User: What chemical problem does a binder face on this muscle fatty acid-binding protein from Elateroidea?

The target sequence is MALDAFLGKKYKLESSENFDEYLKAIGVNIMLRKVANTASPVVELTKSGDQYTISSVTTFRTIVVSFKDGVEFETDTVDGRKVKSTITVDGTTLHEVQKDASGKEHTIDRLFSENEIKMVLKYDDIVCIRIYKSQ

The starting 80-residue minibinder is QEERKLSFYIYKDGDDFILRAFDEKGNEVLEAPYDSENDAVNAALALYATAKISYSSGEIKTYRAKSDKGRATLNYLFRQ

This is the structural model for those sequences.
């Protein structure tokens, strides 16, 4: 598993491009966008058996998401509704597709390398790029 | 683990209500202006379900979130 080379490594957010525009497009009010834009997460991927776990550590709290490759799971969306999400492993990329009850999709790609994670968030015509650098 | 160790302050600066948050070491981890006191309070409640907020008057108020929606939204955003 090519992705396994990066298990246990910590990556800290270094730059964001279009994040506020992305958050606005997906319906996050300005009050919460101000808090989100101040977060500087440290991300780590781990694996136990066939279960992957992504942890995101911020000054405010730690968020943990666990998934199996290609197995759909339910998670909350920005407005408190439930969405179905599927994360697939493709080489050194985690490809996430979320589809809400209205059928609207957005994608989140996490491209892992020794020195960084390139996170690509797409919704409608907006592409948000977030770069995490290895610590 | 959920952290409930931030100190919150709200003060008025012109027409803005400034929310400041400090960690236990005294470092400022959030400073943001809001259009109303209620918006600033709700931002703190999106971080913690219960927030103890100090005001420039010397008054200290404790607030409790009426729902989990703000916290759930921030949980989603902090994964990004």
């Amino acid at each position: 598993m090519a992705l396994d080379a990066f298990l246990g490594k910590k990556y800290k957010l270094e730059s964001s491009e279009n994040f506020d525009e992305y958050l606005k497009a997906i319906g996050v009010n300005i009050m919460l966008r101000k808090v989100a834009n101040t977060a500087s997460p440290v991300v780590e991927l781990t694996k136990s058996g066939d279960q992957y776990t992504i942890s995101s550590v911020t000054t405010f709290r730690t968020i943990v998401v666990s998934f199996k490759d290609g197995v759909e799971f339910e998670t909350d969306t920005v407005d408190g509704r439930k969405v179905k999400s599927t994360i697939t492993v493709d080489g050194t990329t985690l490809h996430e597709v979320q589809k809400d009850a209205s059928g609207k999709e957005h994608t989140i790609d996490r491209l892992f390398s020794e020195n960084e994670i390139k996170m690509v968030l797409k919704y409608d015509d907006i592409v948000c790029i977030r770069i995490y650098k290895s610590q | 683990q959920e952290e409930r160790k931030l100190s919150f302050y709200i003060y008025k600066d012109g027409d803005d209500f400034i929310l400041r948050a400090f960690d236990e070491k005294g470092n400022e981890v959030l400073e943001a202006p809001y259009d109303s006191e209620n918006d600033a309070v709700n931002a703190a409640l999106a971080l913690y379900a219960t927030a103890k907020i100090s005001y420039s008057s010397g008054e200290i108020k404790t607030y409790r979130a009426k729902s989990d929606k703000g916290r759930a939204t921030l949980n989603y955003l902090f994964r990004q």

Advisor: The site mixes greasy side chains with charged and polar groups, so a binder must cover nonpolar surface without leaving buried charges unpartnered. Every structure and binding outcome here comes from computation, with nothing measured.

User: Taking the starting binder as the baseline, do E2→S and L77→I together tend to improve or spoil binding?

Advisor: They tend to improve predicted binding, and this mutant becomes the baseline. Binder S2 gains a backbone hydrogen bond with target T62. In the binder's second helix, I77 keeps leucine's contacts with target V28 and A36 and adds F19 and L23. Isoleucine may fit this greasy patch better, but neither mutation is isolated.

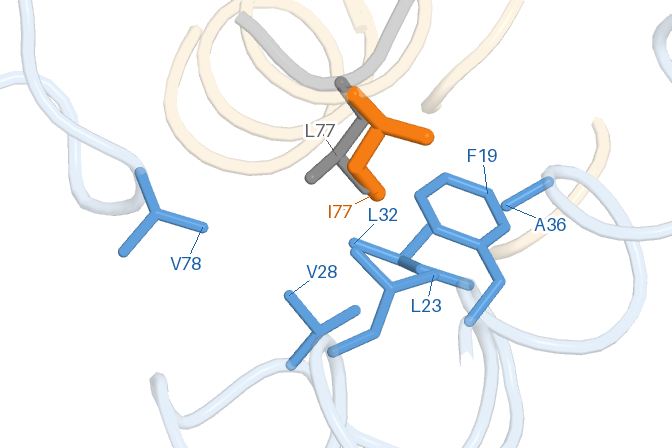
L77→I near target F19, L23, V28 and A36, with the old side chain gray, the new one orange and target residues blue. The close-ups each come from a single predicted structure, whose polar contacts are dashed; only those that persist from model to model count as bonds in the text.

User: Does L47→K with R71→Y compromise binding relative to the baseline?

Advisor: Yes, severely in the prediction, which finds no reliable pose. In the baseline, binder L47, in the first helix, rests against target V35 and F60, and both mutated residues make backbone hydrogen bonds to target R61. Lysine probably suits that greasy spot poorly, though the tyrosine could contribute.

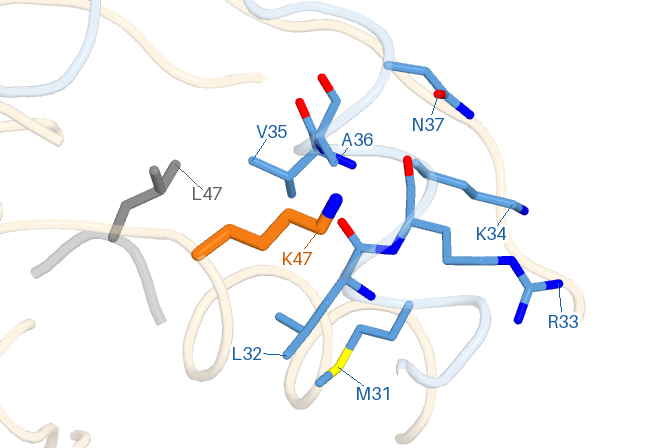
L47→K laid onto the earlier design's pose, near target M31, K34 and V35.

User: True or false: the S2→E, Y9→V mutant would outperform the baseline.

Advisor: False, they are predicted to tie. Binder E2 loses the bond to target T62, and position 9, in the first strand, has no lasting target contact either way. That bond seems dispensable.

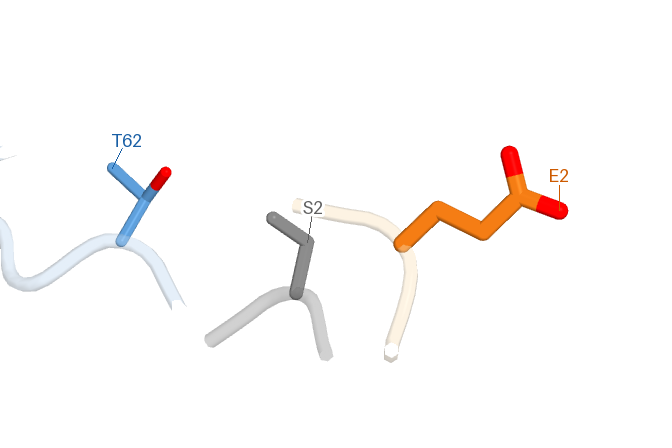
S2→E beside target T62.

User: Characterise the binding outcome of L47→D.

Advisor: Predicted binding is greatly impaired, and no dependable pose emerges. This single mutation shows that the leucine matters. Like lysine, aspartate would probably bury a charge against target V35 and F60.

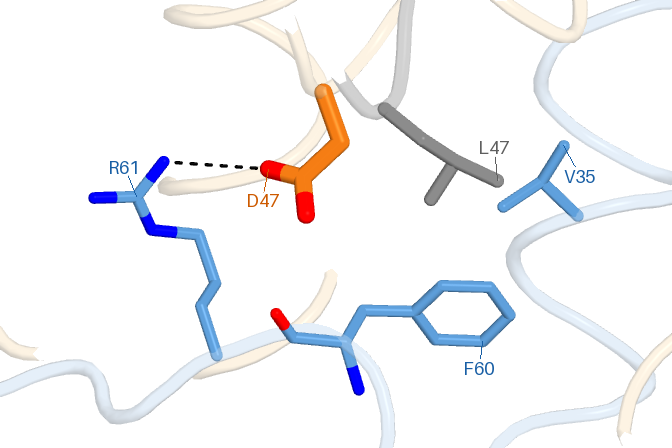
L47→D with target V35, F60 and R61.

User: Do A46→G and F78→I tend to help or harm?

Advisor: They harm predicted binding badly. Binder G46 only grazes target L32 and R61, losing its backbone bond to R61. Binder I78 keeps target T58, R61 and I63 but loses A39, F60 and the backbone bond to S56. Isoleucine may underfill the ring's space, and glycine may loosen the first helix; their shares are unknown.

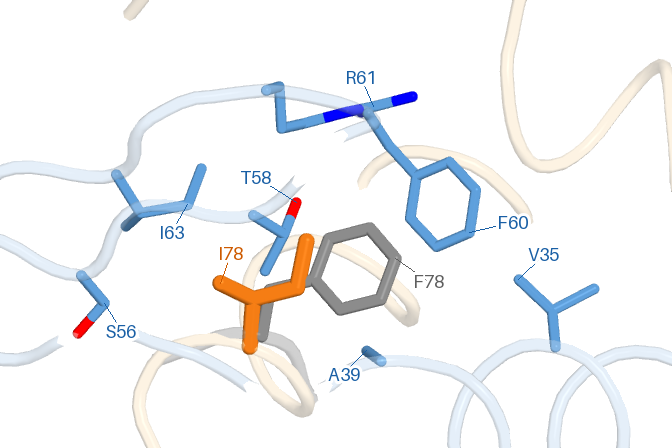
F78→I among target A39, S56, T58, F60, R61 and I63.

User: Does L74→W with R79→V compromise binding?

Advisor: Yes, the predicted loss is large. Binder W74 keeps target L32 and V35 and adds A36, while V79 gives up arginine's salt bridge to target E96, despite gaining a backbone bond to R110. Crowding by tryptophan or the lost charge pairing could be responsible.

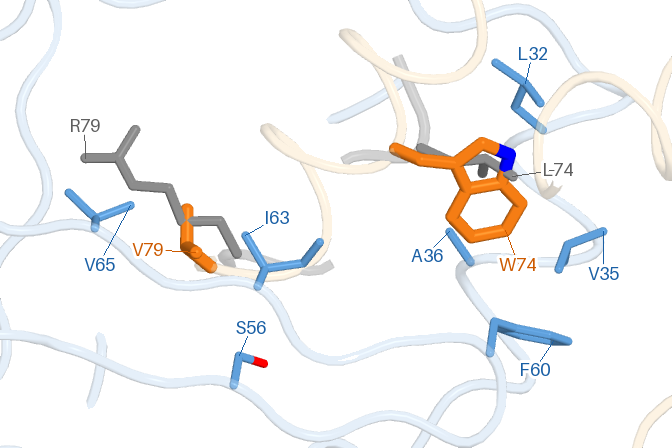
R79→V and L74→W with target L32, V35, A36, I63 and V65.

User: True or false: Q1→F with A72→L would outperform the baseline.

Advisor: False, it is predicted to fall far behind, with no trustworthy pose. In the baseline, binder Q1 lies against target I63 and hydrogen-bonds to the V64 backbone, while binder A72 just brushes target G80. Greasy replacements may suit these spots poorly, but the contacts cannot identify a cause.

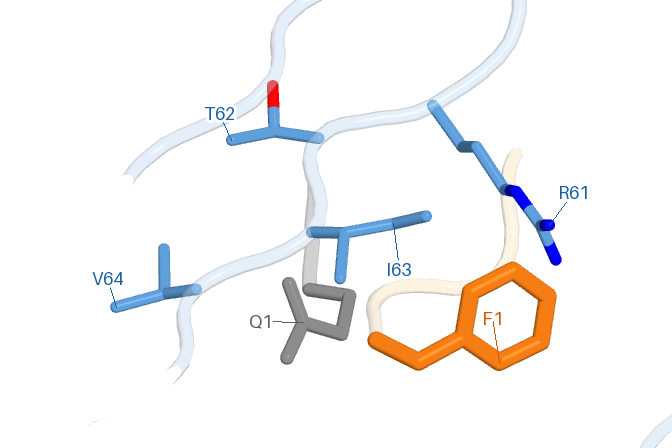
Q1→F near target T62, I63 and V64.

User: How would you characterise S2→E with A72→R?

Advisor: Predicted binding is essentially unchanged. Binder E2 keeps the backbone bond to target T62 this time, so that bond does not require serine. Binder R72 reaches target D76 and hydrogen-bonds to the G80 backbone, suggesting room for a long side chain.

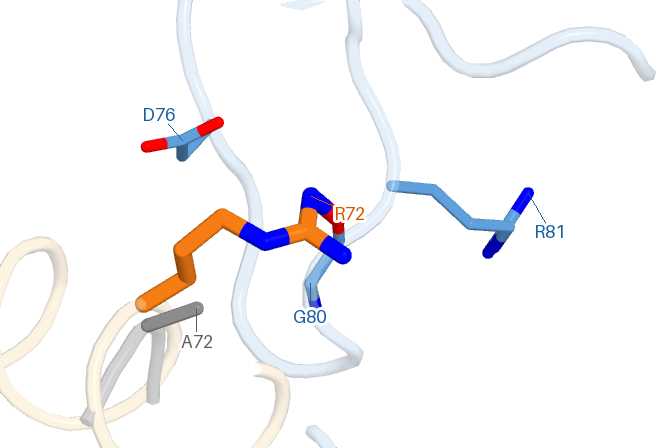
A72→R near target D76, G80 and R81.

User: Does A72→R alone tend to improve or spoil binding?

Advisor: It seems to do neither in the prediction. The arginine again bonds to the backbone of target G80, while binder Q1 and S2 lose their contacts with target T62, I63 and V64. Gains and losses may cancel.

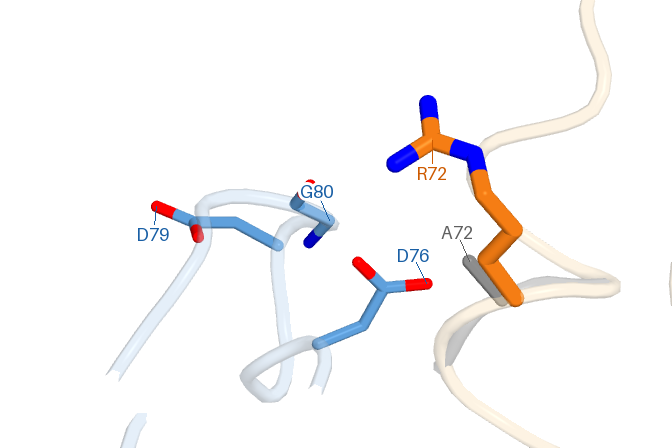
A72→R with target D76, D79 and G80.

User: Does I77→L with Q80→L compromise binding?

Advisor: No, it is predicted to match the baseline. Binder L77 loses target F19 and L23. Terminal L80 trades target M119 for I108 and keeps its backbone bonds to R130 and Y132. Either the mutations offset each other or isoleucine's extra reach matters little.

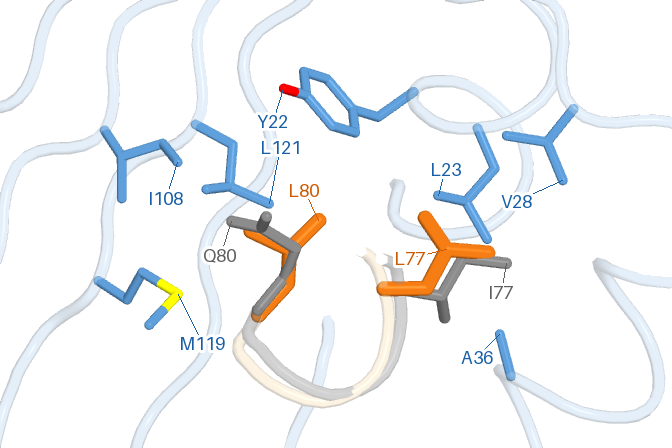
Q80→L and I77→L among target L23, V28, A36, I108, M119 and L121.

User: True or false: the A32→L mutant would outperform the baseline.

Advisor: True, it is predicted to bind better and becomes the baseline. In the binder's third strand, alanine touches only target K34, whereas leucine also reaches V35 and T38, which binder L30 no longer touches. The longer nonpolar side chain probably covers this target helix more snugly.

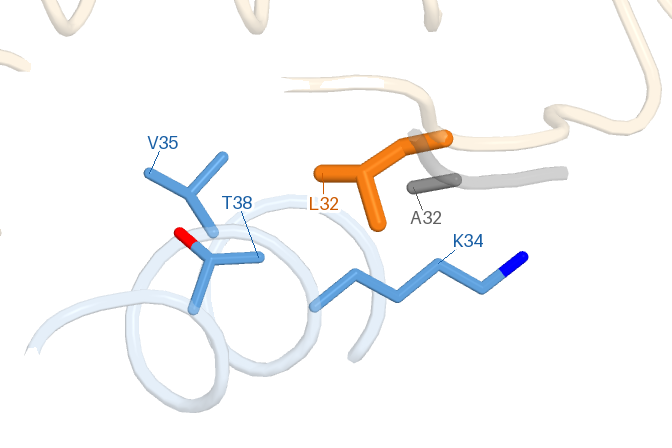
A32→L against target K34, V35 and T38.

User: Characterise the outcome of A46→W.

Advisor: Predicted binding is heavily impaired. The tryptophan keeps the backbone bond to target R61 and presses on target M31 and L32, but binder N42 and A43 lose M31. The bulky ring probably disturbs its neighbours' fit.

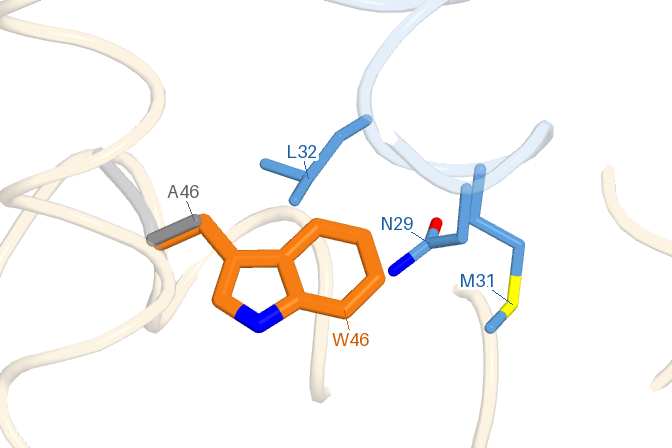
A46→W near target N29, M31 and L32.

User: Do Y48→N and A72→R together tend to improve or spoil binding?

Advisor: They improve it in the prediction, giving a new baseline. The binder's loop residue 48 loses its faint contact with target F60 and R61. Binder R72 forms a salt bridge with target D76, despite nearby K82, and binder E3 pairs with target R61. Arginine alone makes no difference on an earlier baseline, so the gain may need N48 or the combination.

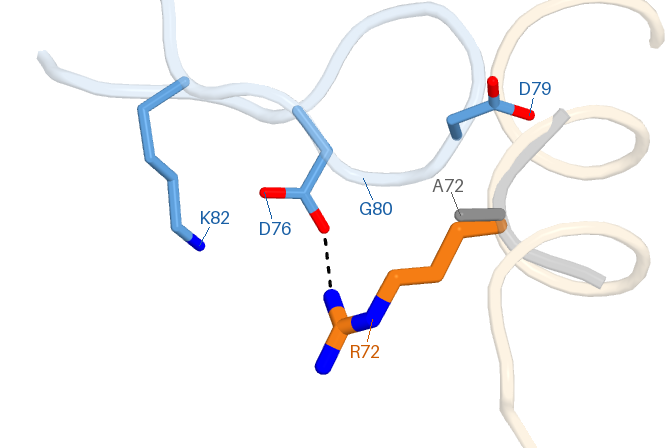
A72→R with target D76, D79, G80 and K82.

User: Does P33→L with D39→E compromise binding?

Advisor: No, predicted binding holds level. Binder residue 33 bonds to target K34 through its backbone with either side chain, and E39, in the first helix, only skims target I30 and M31. Neither side chain appears to contribute much.

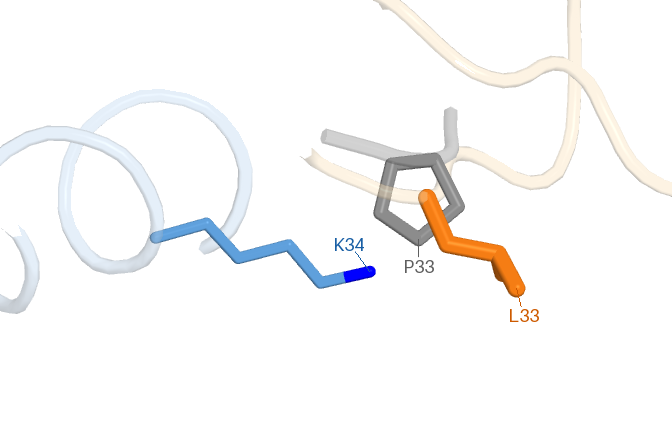
P33→L beside target K34.

User: True or false: Q80→F would outperform the baseline.

Advisor: False, the prediction is a tie. The ring adds target I108 to the contacts with F19, M119 and L121, and the backbone bonds to R130 and Y132 persist. Those bonds may matter more than side-chain identity.

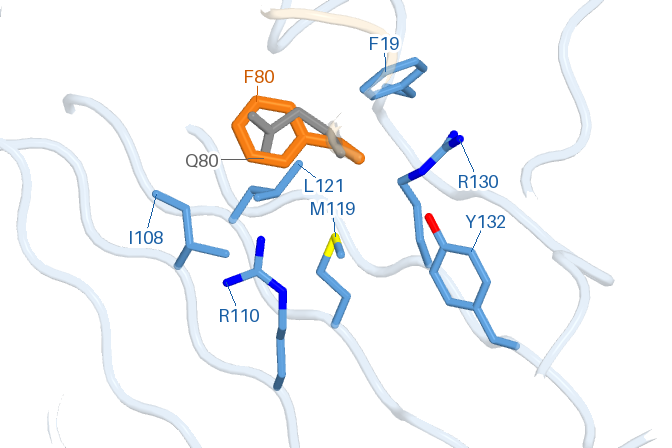
Q80→F among target F19, I108, M119, L121, R130 and Y132.

User: Characterise N42→V with R71→Y.

Advisor: Predicted binding is about the same. Binder V42 still touches target M31. Binder Y71 keeps the backbone bond to target R61 and lies against it, while binder E3 loses its salt bridge there. Tolerance of this tyrosine points to lysine as the likelier problem in the L47→K mutant.

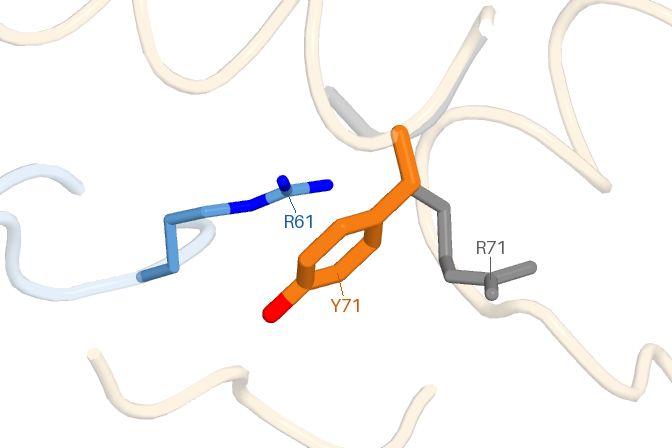
R71→Y beside target R61.

User: Do S2→E and F17→Y tend to improve or spoil binding?

Advisor: Neither, by the prediction. The backbone bond from binder position 2 to target T62 remains, and position 17, in the second strand, stays clear of the target, so the interface has little reason to change.

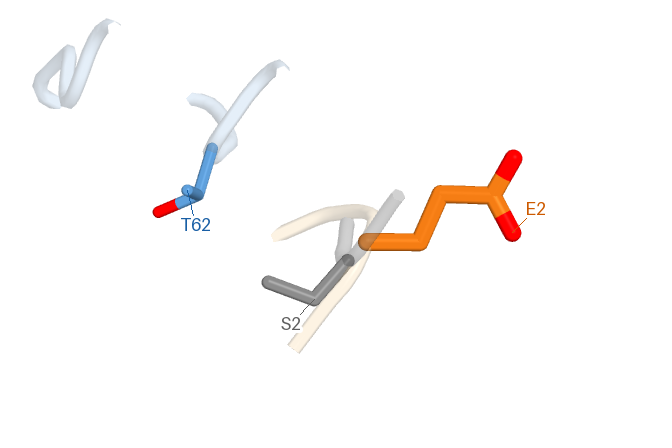
S2→E next to target T62.

User: Does P33→L alone compromise binding?

Advisor: No, it is expected to match the baseline. The backbone bond to target K34 survives, and binder V29 and L30 lose target F60 and V35, respectively, at no evident cost.

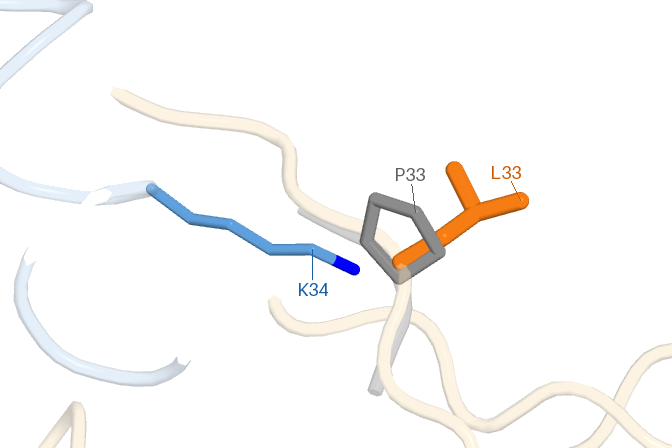
P33→L with target K34.

User: Which design comes out best, and what does this target want?

Advisor: The best carries E2→S, A32→L, Y48→N, A72→R and L77→I. It is predicted to bind far better than the start, with a confidently modelled interface.

Its sequence is QSERKLSFYIYKDGDDFILRAFDEKGNEVLELPYDSENDAVNAALALNATAKISYSSGEIKTYRAKSDKGRRTLNYIFRQ

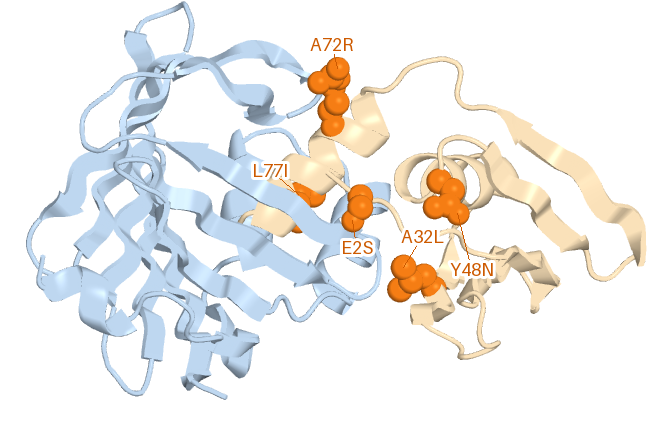
The final complex, with the target pale blue, the binder pale orange and side chains that differ from the start as orange spheres.

The predictions favor nonpolar coverage of target K34, V35, T38 and F60 by binder L32 and L47, with alanine retained at 46. In the binder's second helix, they favor keeping L74 against target L32 and V35, isoleucine or leucine at 77 against V28 and A36, and aromatic F78 against T58 and F60. Binder R72 and R79 supply positive partners for target D76 and E96. The evidence for these second-helix preferences comes from paired mutations, so it is less certain.

Binder positions 2, 33 and 80 hydrogen-bond through their backbones and tolerate the replacements tried. The predictions argue most clearly against charge at binder position 47 and great bulk at 46, and they give no reward for added contacts alone.